Mutating a nanobody against creatinine amidohydrolase

The target was creatinine amidohydrolase from Eubacteriales.

Target sequence: MSFYFGEKTWEEIDEYRKKNALVILPVGTTEEHGSHLPVETDAIIATEFGRVLGEVCEEKGIPALVMRTIYYGFSMGIVRKWPGCPNVEPDTFTDYIYNIVKSTVEMGFKKIVLLDCHGNHDCLLRTVMRKIADEYNIFIMVLNPFALAGKKYNEIKKDPAGDIHGGEYETSCVLHVRPELVKTDKYTNVDAIRCNSKLRGPVSTWGLQETKTGLFGDPTYSEAETGKAIFDALREEGYSYLEAFYQHQEQSE

Starting nanobody, numbered sequentially along the chain: QVQLVESGGGSVQAGGSLRLSCAASGRNYDNFNLAWFRQAPGKERENVAVISRKNGSTYYAESVKGRFTISRDNAKNTVYLQMNSLKPEDTAVYYCAAIILTFWPSVDVTSAVYWGQGTQVTVSS

Modelled complex:
Amino acid sequence: MSFYFGEKTWEEIDEYRKKNALVILPVGTTEEHGSHLPVETDAIIATEFGRVLGEVCEEKGIPALVMRTIYYGFSMGIVRKWPGCPNVEPDTFTDYIYNIVKSTVEMGFKKIVLLDCHGNHDCLLRTVMRKIADEYNIFIMVLNPFALAGKKYNEIKKDPAGDIHGGEYETSCVLHVRPELVKTDKYTNVDAIRCNSKLRGPVSTWGLQETKTGLFGDPTYSEAETGKAIFDALREEGYSYLEAFYQHQEQSE
Amino acid sequence: QVQLVESGGGSVQAGGSLRLSCAASGRNYDNFNLAWFRQAPGKERENVAVISRKNGSTYYAESVKGRFTISRDNAKNTVYLQMNSLKPEDTAVYYCAAIILTFWPSVDVTSAVYWGQGTQVTVSS
Repeated sequence: MSFYFGEKTWEEIDEYRKKNALVILPVGTTEEHGSHLPVETDAIIATEFGRVLGEVCEEKGIPALVMRTIYYGFSMGIVRKWPGCPNVEPDTFTDYIYNIVKSTVEMGFKKIVLLDCHGNHDCLLRTVMRKIADEYNIFIMVLNPFALAGKKYNEIKKDPAGDIHGGEYETSCVLHVRPELVKTDKYTNVDAIRCNSKLRGPVSTWGLQETKTGLFGDPTYSEAETGKAIFDALREEGYSYLEAFYQHQEQSE
Repeated sequence: QVQLVESGGGSVQAGGSLRLSCAASGRNYDNFNLAWFRQAPGKERENVAVISRKNGSTYYAESVKGRFTISRDNAKNTVYLQMNSLKPEDTAVYYCAAIILTFWPSVDVTSAVYWGQGTQVTVSS
């Protein structure tokens, strides 16, 4: 049985609504990821994240529908100088996602999960979350796969310096999901992480070091097995959050 | 947050009339459609009527069509349920609800985000 929202008739959608189903919206973007990764890397990861969550919910008997991935979002100017980054300005992106979520709530769904698979969307998706919560007194969950799999990834990663963009994490994920799209002969470590700023707190990492290749990391450490382990962790940890969210009762009294 | 306060319940003989009121207040109450539900002894809570926040369009359960009228007074932020030709089977606790739903024939308790406290209606034979 399909767990995809867009493959359901309106009557089937309404049956899921009656069960108070989760609605999962994977959010990626189209953005350069160096010479070795496709520009849809974030969307590929978002799509597979949504798929593994839909699969585990179906296996565990939690009603859930996965929407088709958002492929176009906001990218900062530092990466837009390379071709392959159709861009949506932050206000427009925020309003677009807000309207999708608002109309989903208005049709009767109250348990909505956004999969935040592009770091620059974090504050924008959290803005949507807070607006809807204030306006409708419901909860929106936002899950970030880098944070969610972070403990597992830190245990198995090979790059001691870490990565931010187009490095081991993302390359390993695409090697697992779409190995044919990874140009392993184009790997480069020119922009391996070398900045050890003493800045503390929430700051943008996209200005901490210059990038010549569009990368912030070293993909030469990447392995498909690392990608599989990341998605296994996303499935396990993500389900824990989704189960708790599904069982949560609203305070209406 | 939205607060809903019902009033107007009571006892009447079959064939009689009652008007229920629901005063809505609080931030963002106008983001919701308003509805009446009822719960008869030993039965599940069921929708009776819905009224649109935007244009005043209405929807009625078949069991009350032609006998009940839902209406809204925007100046008082109050929704009314005029219940005419009452029958003993209309005996229930009546609840005002703020709902989110676009396809009203499927309205049920899961559509509600906020509930009032309820008001008793008793129709004697």

All structures and effects on binding were computed predictions, not measurements.

Round 1 combined Phe32Leu in CDR1 with Ala112Leu in CDR3. Phe32 had rested against target Tyr136, and Ala112 had made a backbone hydrogen bond to target Lys110. The pair was predicted to diminish binding sharply, and the starting design remained the incumbent. No reliable complex emerged. Losing an aromatic partner for the tyrosine or crowding the backbone bond could each have been responsible.

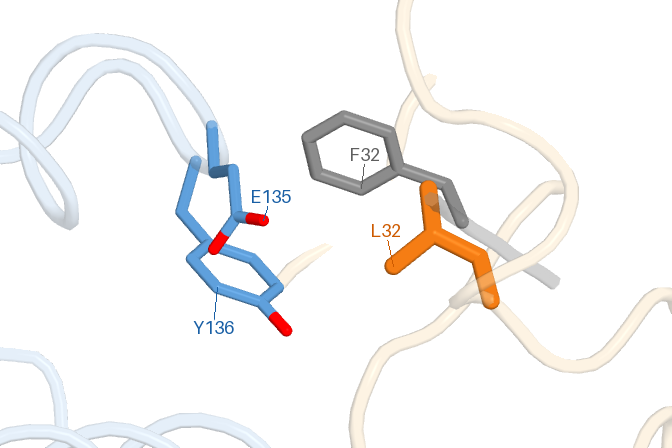
Phe32Leu beside target Glu135 and Tyr136, with the old side chain gray, the new one orange and target residues blue. These views use one predicted model apiece and draw its polar contacts as dashes; the description keeps to bonds found in a majority of the models.

Round 2 introduced Arg53Lys in CDR2, and Ile100Tyr and Ser111Leu in CDR3. Arg53 had formed a salt bridge with target Glu106, Ile100 had packed against target Lys110 and Tyr136, and Ser111 had grazed target Arg17. Predicted binding fell steeply, and the mutations were dropped. The nanobody could not be placed with confidence. Lysine preserved the charge, so the added bulk in CDR3 was a plausible, though unproven, cause.

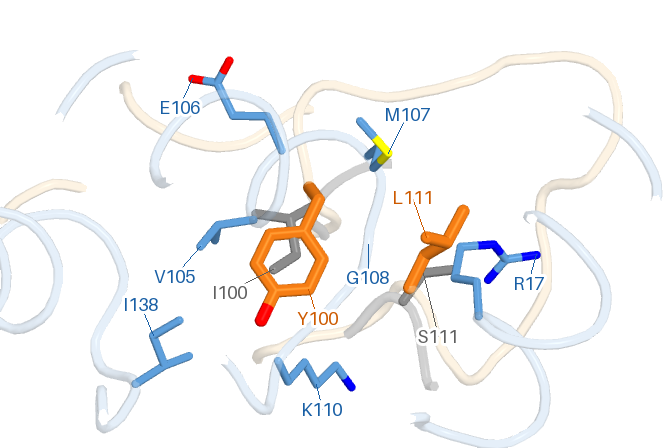
Ile100Tyr and Ser111Leu near target Arg17, Glu106 and Lys110.

In round 3, Arg53Trp removed the salt bridge to target Glu106, while Val113Met replaced a CDR3 residue that only brushed target Lys110, Tyr136, Asn137 and Ser252. Together they were predicted to boost binding, and the variant became the incumbent. Trp53 found no stable partner, but Met113 packed against target Lys110, and Ile100 traded that lysine for target Glu106. The salt bridge was evidently dispensable. Methionine's longer, flexible side chain may have improved the packing, although neither mutation was tested alone.

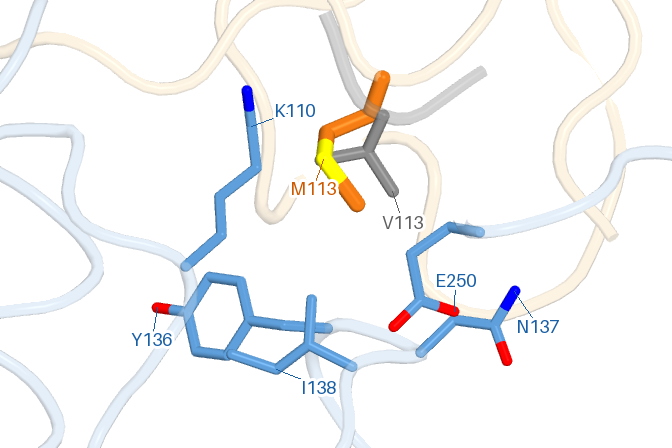
Val113Met among target Lys110, Tyr136, Asn137 and Ile138.

Round 4 tested Asp108Tyr, at a CDR3 position that had formed a salt bridge with target Arg17. This was predicted to diminish binding greatly, and the incumbent stood. With no dependable structure to inspect, the reason was uncertain. The charge was gone, but a large, rigid ring may also simply have fitted badly beside target Arg17 and Lys18.

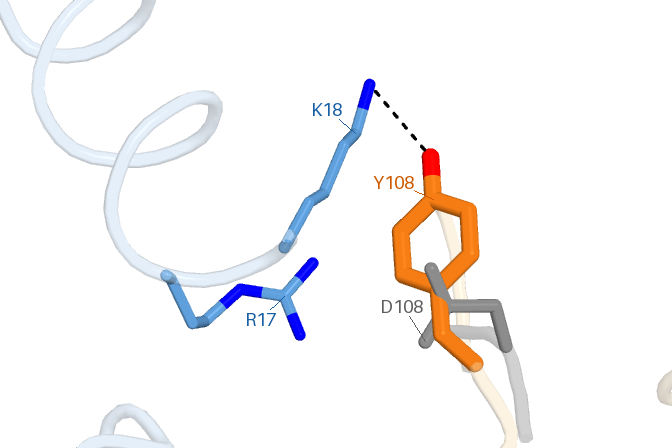
Asp108Tyr next to target Arg17 and Lys18.

Round 5 altered CDR1 with Arg27Pro and Phe32Tyr. Arg27 had made a salt bridge with target Asp134, and Phe32 had lain against target Tyr136. The variant was expected to bind less well and was set aside. Tyr32 kept the packing and added a hydrogen bond to the backbone of target Tyr136, and Asn28 gained contact with target Glu135. However, Pro27 made no lasting contact, and framework Gln1 left target Asn137. The lost salt bridge, or proline's constraint on the loop, probably outweighed the gains.

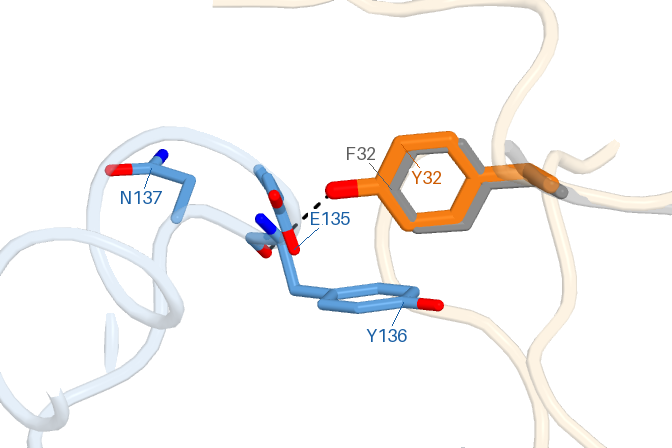
Phe32Tyr alongside target Glu135, Tyr136 and Asn137.

Round 6 made the single CDR3 mutation Thr110Trp. The threonine had hydrogen-bonded to target Arg17 and made a backbone hydrogen bond to target Lys110. A large loss of binding was predicted, so threonine stayed. The model settled on no convincing arrangement, perhaps because a position held so close to the target needed threonine's compact, polar side chain.

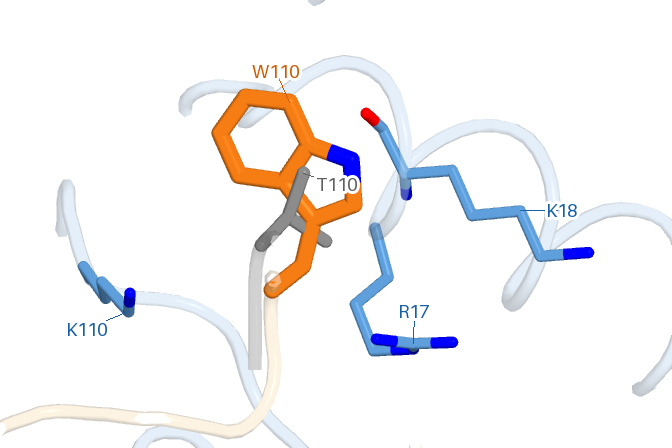
Thr110Trp near target Arg17, Lys18 and Lys110.

Round 7 placed three charges in CDR3 through Leu101Arg, Thr110Asp and Met113Asp. Leu101 had packed on target Arg17 and shared a backbone-to-backbone hydrogen bond with target Glu106. Thr110 had bonded to target Arg17 and Lys110, and Met113 had leaned on that lysine. The set was predicted to diminish binding severely and was rejected. No trustworthy complex resulted. Arg101 may have repelled the target arginine, and charges in general are costly to bury where uncharged side chains once packed.

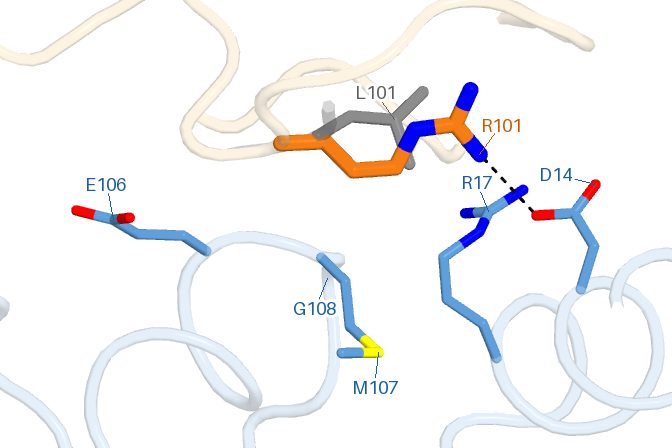
Leu101Arg near target Asp14, Arg17 and Glu106.

Round 8 brought together Asn31Leu in CDR1 with Leu101Glu and Ser106Asn in CDR3. Asn31 had hydrogen-bonded to the backbone of target Glu135, and Leu101 had engaged target Arg17 and Glu106. Ser106 had hydrogen-bonded to target Asp14 and made a backbone bond to target Arg17. Computed binding was far weaker, leaving the incumbent in place. The binding mode was again unresolved. Neither charge at position 101 had succeeded, which suggested a need for nonpolar packing, but the leucine at 31 also lacked asparagine's hydrogen-bonding group.

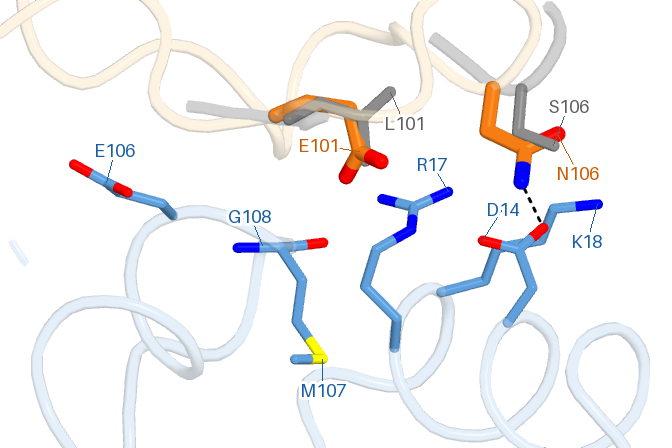
Leu101Glu and Ser106Asn near target Asp14, Arg17 and Glu106.

Round 9 tested Asn28His in CDR1, where the asparagine had hydrogen-bonded to the backbone of target Asp134. The mutation was predicted to boost binding and was carried forward. His28 hydrogen-bonded to target Asp134 and packed against both it and Glu135, while Asn31 gained contact with target Tyr136. Gln1 lost its contact with target Asn137, and Ser106 its backbone bond to target Arg17. The imidazole probably helped by offering a hydrogen-bond donor and a flat packing surface in one side chain.

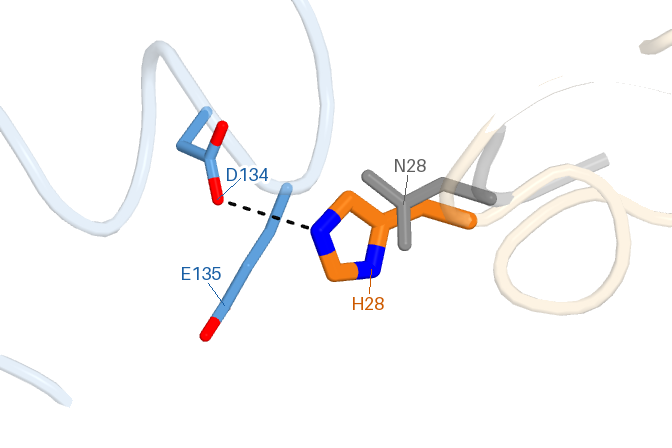
Asn28His against target Asp134 and Glu135.

Round 10 combined Asn55Asp in CDR2 with Ile100Leu and Asp108Gln in CDR3. In the incumbent, Ile100 packed against target Val105, Glu106 and Tyr136, whereas neither Asn55 nor, by now, Asp108 held a steady contact. These mutations were predicted to boost binding, and all three were kept. Leu100 packed on target Tyr136 and Ile138, Gln108 lay against target Lys18, and Asp55 still had no consistent partner. Met113 reached target Asn137 and Ser106 regained its backbone bond, although Thr102 let go of target Glu106 and His28 stopped packing on target Asp134. Leucine's different branching may have suited the hydrophobic patch, and neutral glutamine showed that position 108 did not require a charge. The credit could not be divided among them.

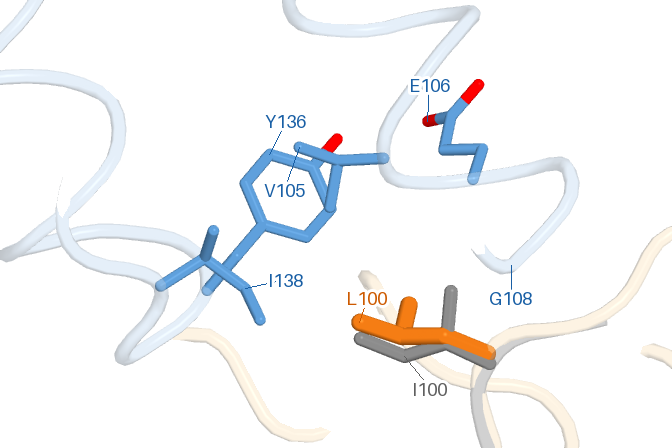
Ile100Leu among target Val105, Glu106, Tyr136 and Ile138.

Round 11 paired His28Lys with Ser111Asp. His28 had hydrogen-bonded to target Asp134 and packed on Glu135, while Ser111 had only skimmed target Arg17 and Lys110. The prediction was for greatly diminished binding, and the incumbent was retained. Asp111 formed a salt bridge with target Arg17, and Thr102 and Tyr114 recovered hydrogen bonds. Yet Lys28 kept only the packing on target Glu135, and Leu100 and Met113 slipped off target Ile138 and Asn137, respectively. Matching charges apparently could not make up for the poorer fit.

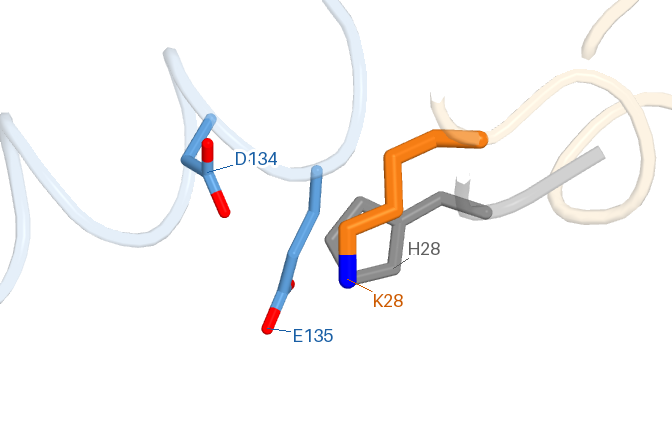
His28Lys beside target Asp134 and Glu135.

Round 12 restored two starting residues through His28Asn and Gln108Asp. The histidine had engaged target Asp134 and Glu135, and the glutamine had packed on target Lys18. The reversal was predicted to diminish binding and was not adopted. Asn28 bonded to the backbone of target Asp134 and still packed on Glu135, but Asp108 scarcely reached target Arg17 and Lys18. Tyr114 gained a hydrogen bond to target Asn137, while Leu100 and Met113 lost the same contacts as in round 11. The result agreed with the earlier gain from histidine, without isolating the value of glutamine.

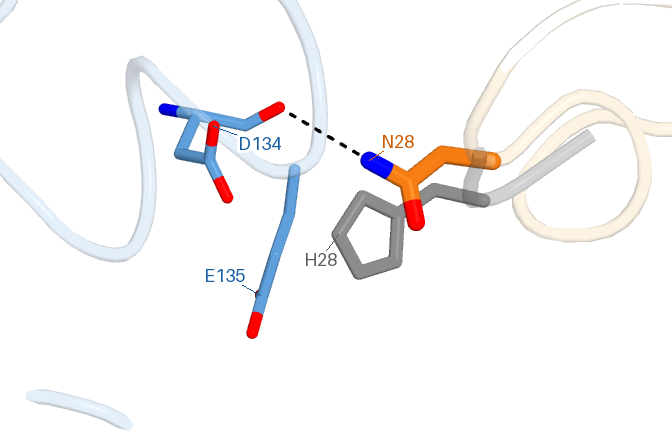
His28Asn beside target Asp134 and Glu135.

Round 13 applied Arg27Lys, Leu101Tyr and Tyr114Leu. Arg27 had supplied the salt bridge to target Asp134, Leu101 had contacted target Arg17 and Glu106, and Tyr114 in CDR3 had lightly touched target Asn137. Predicted binding dropped heavily, and none was kept. No credible placement was found. Lysine may have been a poor stand-in for arginine's broad guanidinium group, or tyrosine may have overfilled the space at position 101.

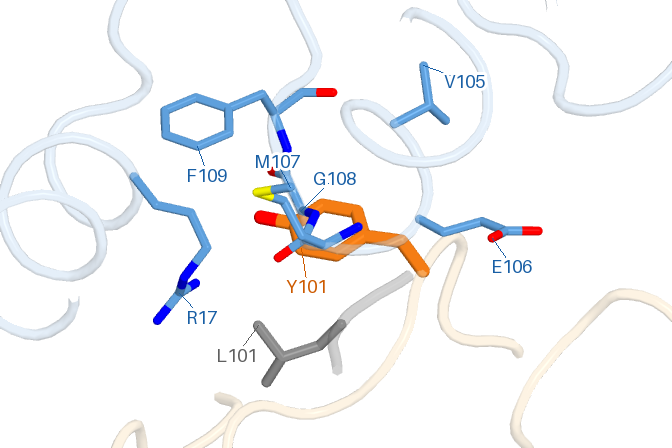
Leu101Tyr, laid onto the earlier design's pose, near target Arg17, Glu106 and Met107.

In round 14, Arg27Tyr replaced the partner of target Asp134, and Leu100Asn replaced the side chain resting on target Tyr136 and Ile138. The pair was predicted to diminish binding drastically and was discarded. The modelled complex was unreliable, but either change offered an explanation: one abolished a salt bridge, and the other put a polar amide against a hydrophobic surface.

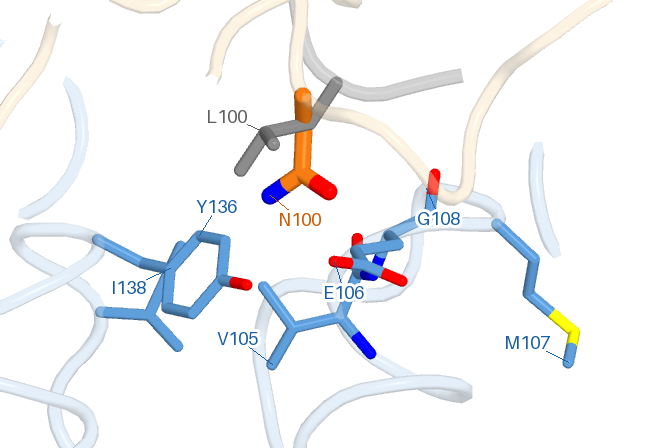
Leu100Asn, laid onto the earlier design's pose, near target Val105, Tyr136 and Ile138.

Round 15 trimmed CDR3 with Leu101Gly and Thr102Ser. Leu101 had packed on target Arg17 and bonded to the backbone of Glu106, and Thr102 had packed on target Met107. Much weaker binding was predicted, so the incumbent held. Gly101 preserved the backbone bond but lost the packing, and Ser102 made only glancing contact with target Glu106 and Met107. Leu100 shifted from target Ile138 to Val105, and Tyr114 engaged target Asn137 as Met113 left it. The backbone bond seemed insufficient without well-fitted side chains around it.

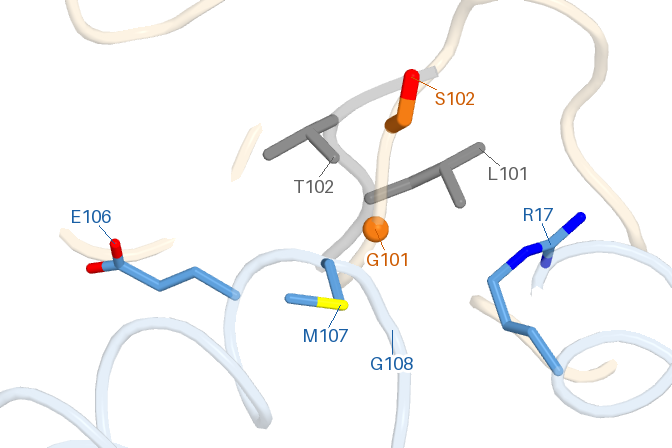
Leu101Gly and Thr102Ser near target Arg17, Glu106 and Met107.

Round 16 combined His28Gln with Phe103Lys and Thr110Gln in CDR3. His28 had contacted target Asp134 and Glu135, Phe103 had packed against target Trp10, and Thr110 had retained its backbone bond to target Lys110. The trio was predicted to diminish binding steeply and was rejected. No confident structure was obtained. Losing the aromatic pairing with the tryptophan was one likely cost, but the other two mutations also disturbed established contacts.

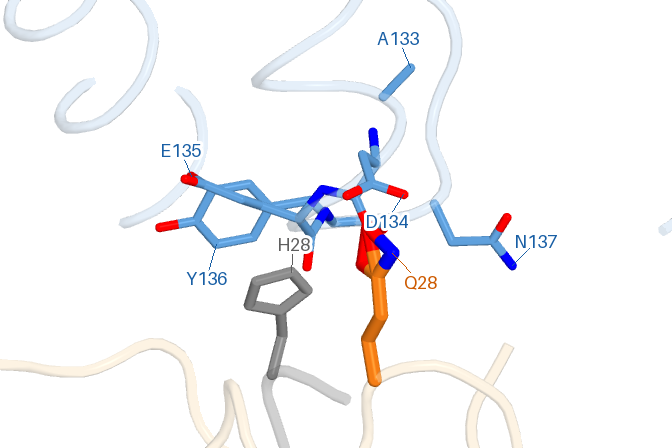
His28Gln near target Asp134, Glu135 and Tyr136.

The best design was therefore the incumbent from round 10, carrying Asn28His, Arg53Trp, Asn55Asp, Ile100Leu, Asp108Gln and Val113Met. Its interface was modelled with confidence, and it was predicted to bind far better than the starting nanobody.

Final sequence: QVQLVESGGGSVQAGGSLRLSCAASGRHYDNFNLAWFRQAPGKERENVAVISWKDGSTYYAESVKGRFTISRDNAKNTVYLQMNSLKPEDTAVYYCAAILLTFWPSVQVTSAMYWGQGTQVTVSS

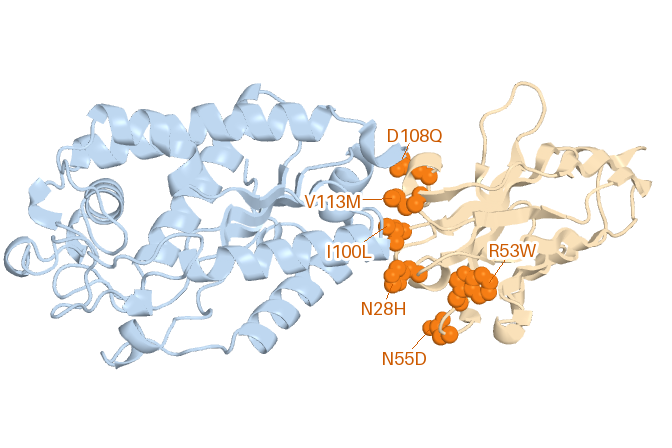
The final complex, with the target pale blue, the nanobody pale orange and side chains that differ from the start as orange spheres.

The predictions favored an interface carried by CDR1 and CDR3, with no steady contribution from CDR2. Against target Asp134, Glu135 and Tyr136, they favored arginine at binder position 27 for the salt bridge, histidine at 28 and asparagine at 31 for hydrogen bonding and packing, and an aromatic ring at 32. In CDR3, they favored nonpolar side chains of matching size: Leu100 on target Tyr136 and Ile138, Leu101 on target Arg17, Phe103 on target Trp10, and Met113 on target Asn137 and Ile138. Small polar residues completed the fit, with Thr102 on target Met107, Ser106 bonded to target Asp14 and Arg17, and Thr110 bonded through the backbone to target Lys110, while the longer Gln108 reached target Lys18.

The predictions disfavored large rings at binder positions 108 and 110, each tested alone. With less certainty, because those mutations came in groups, they also disfavored replacing Arg27, putting polar residues at 100, and charging, enlarging or shrinking Leu101. Although the target surface was rich in charged residues, close packing appeared to matter more to predicted binding than adding salt bridges.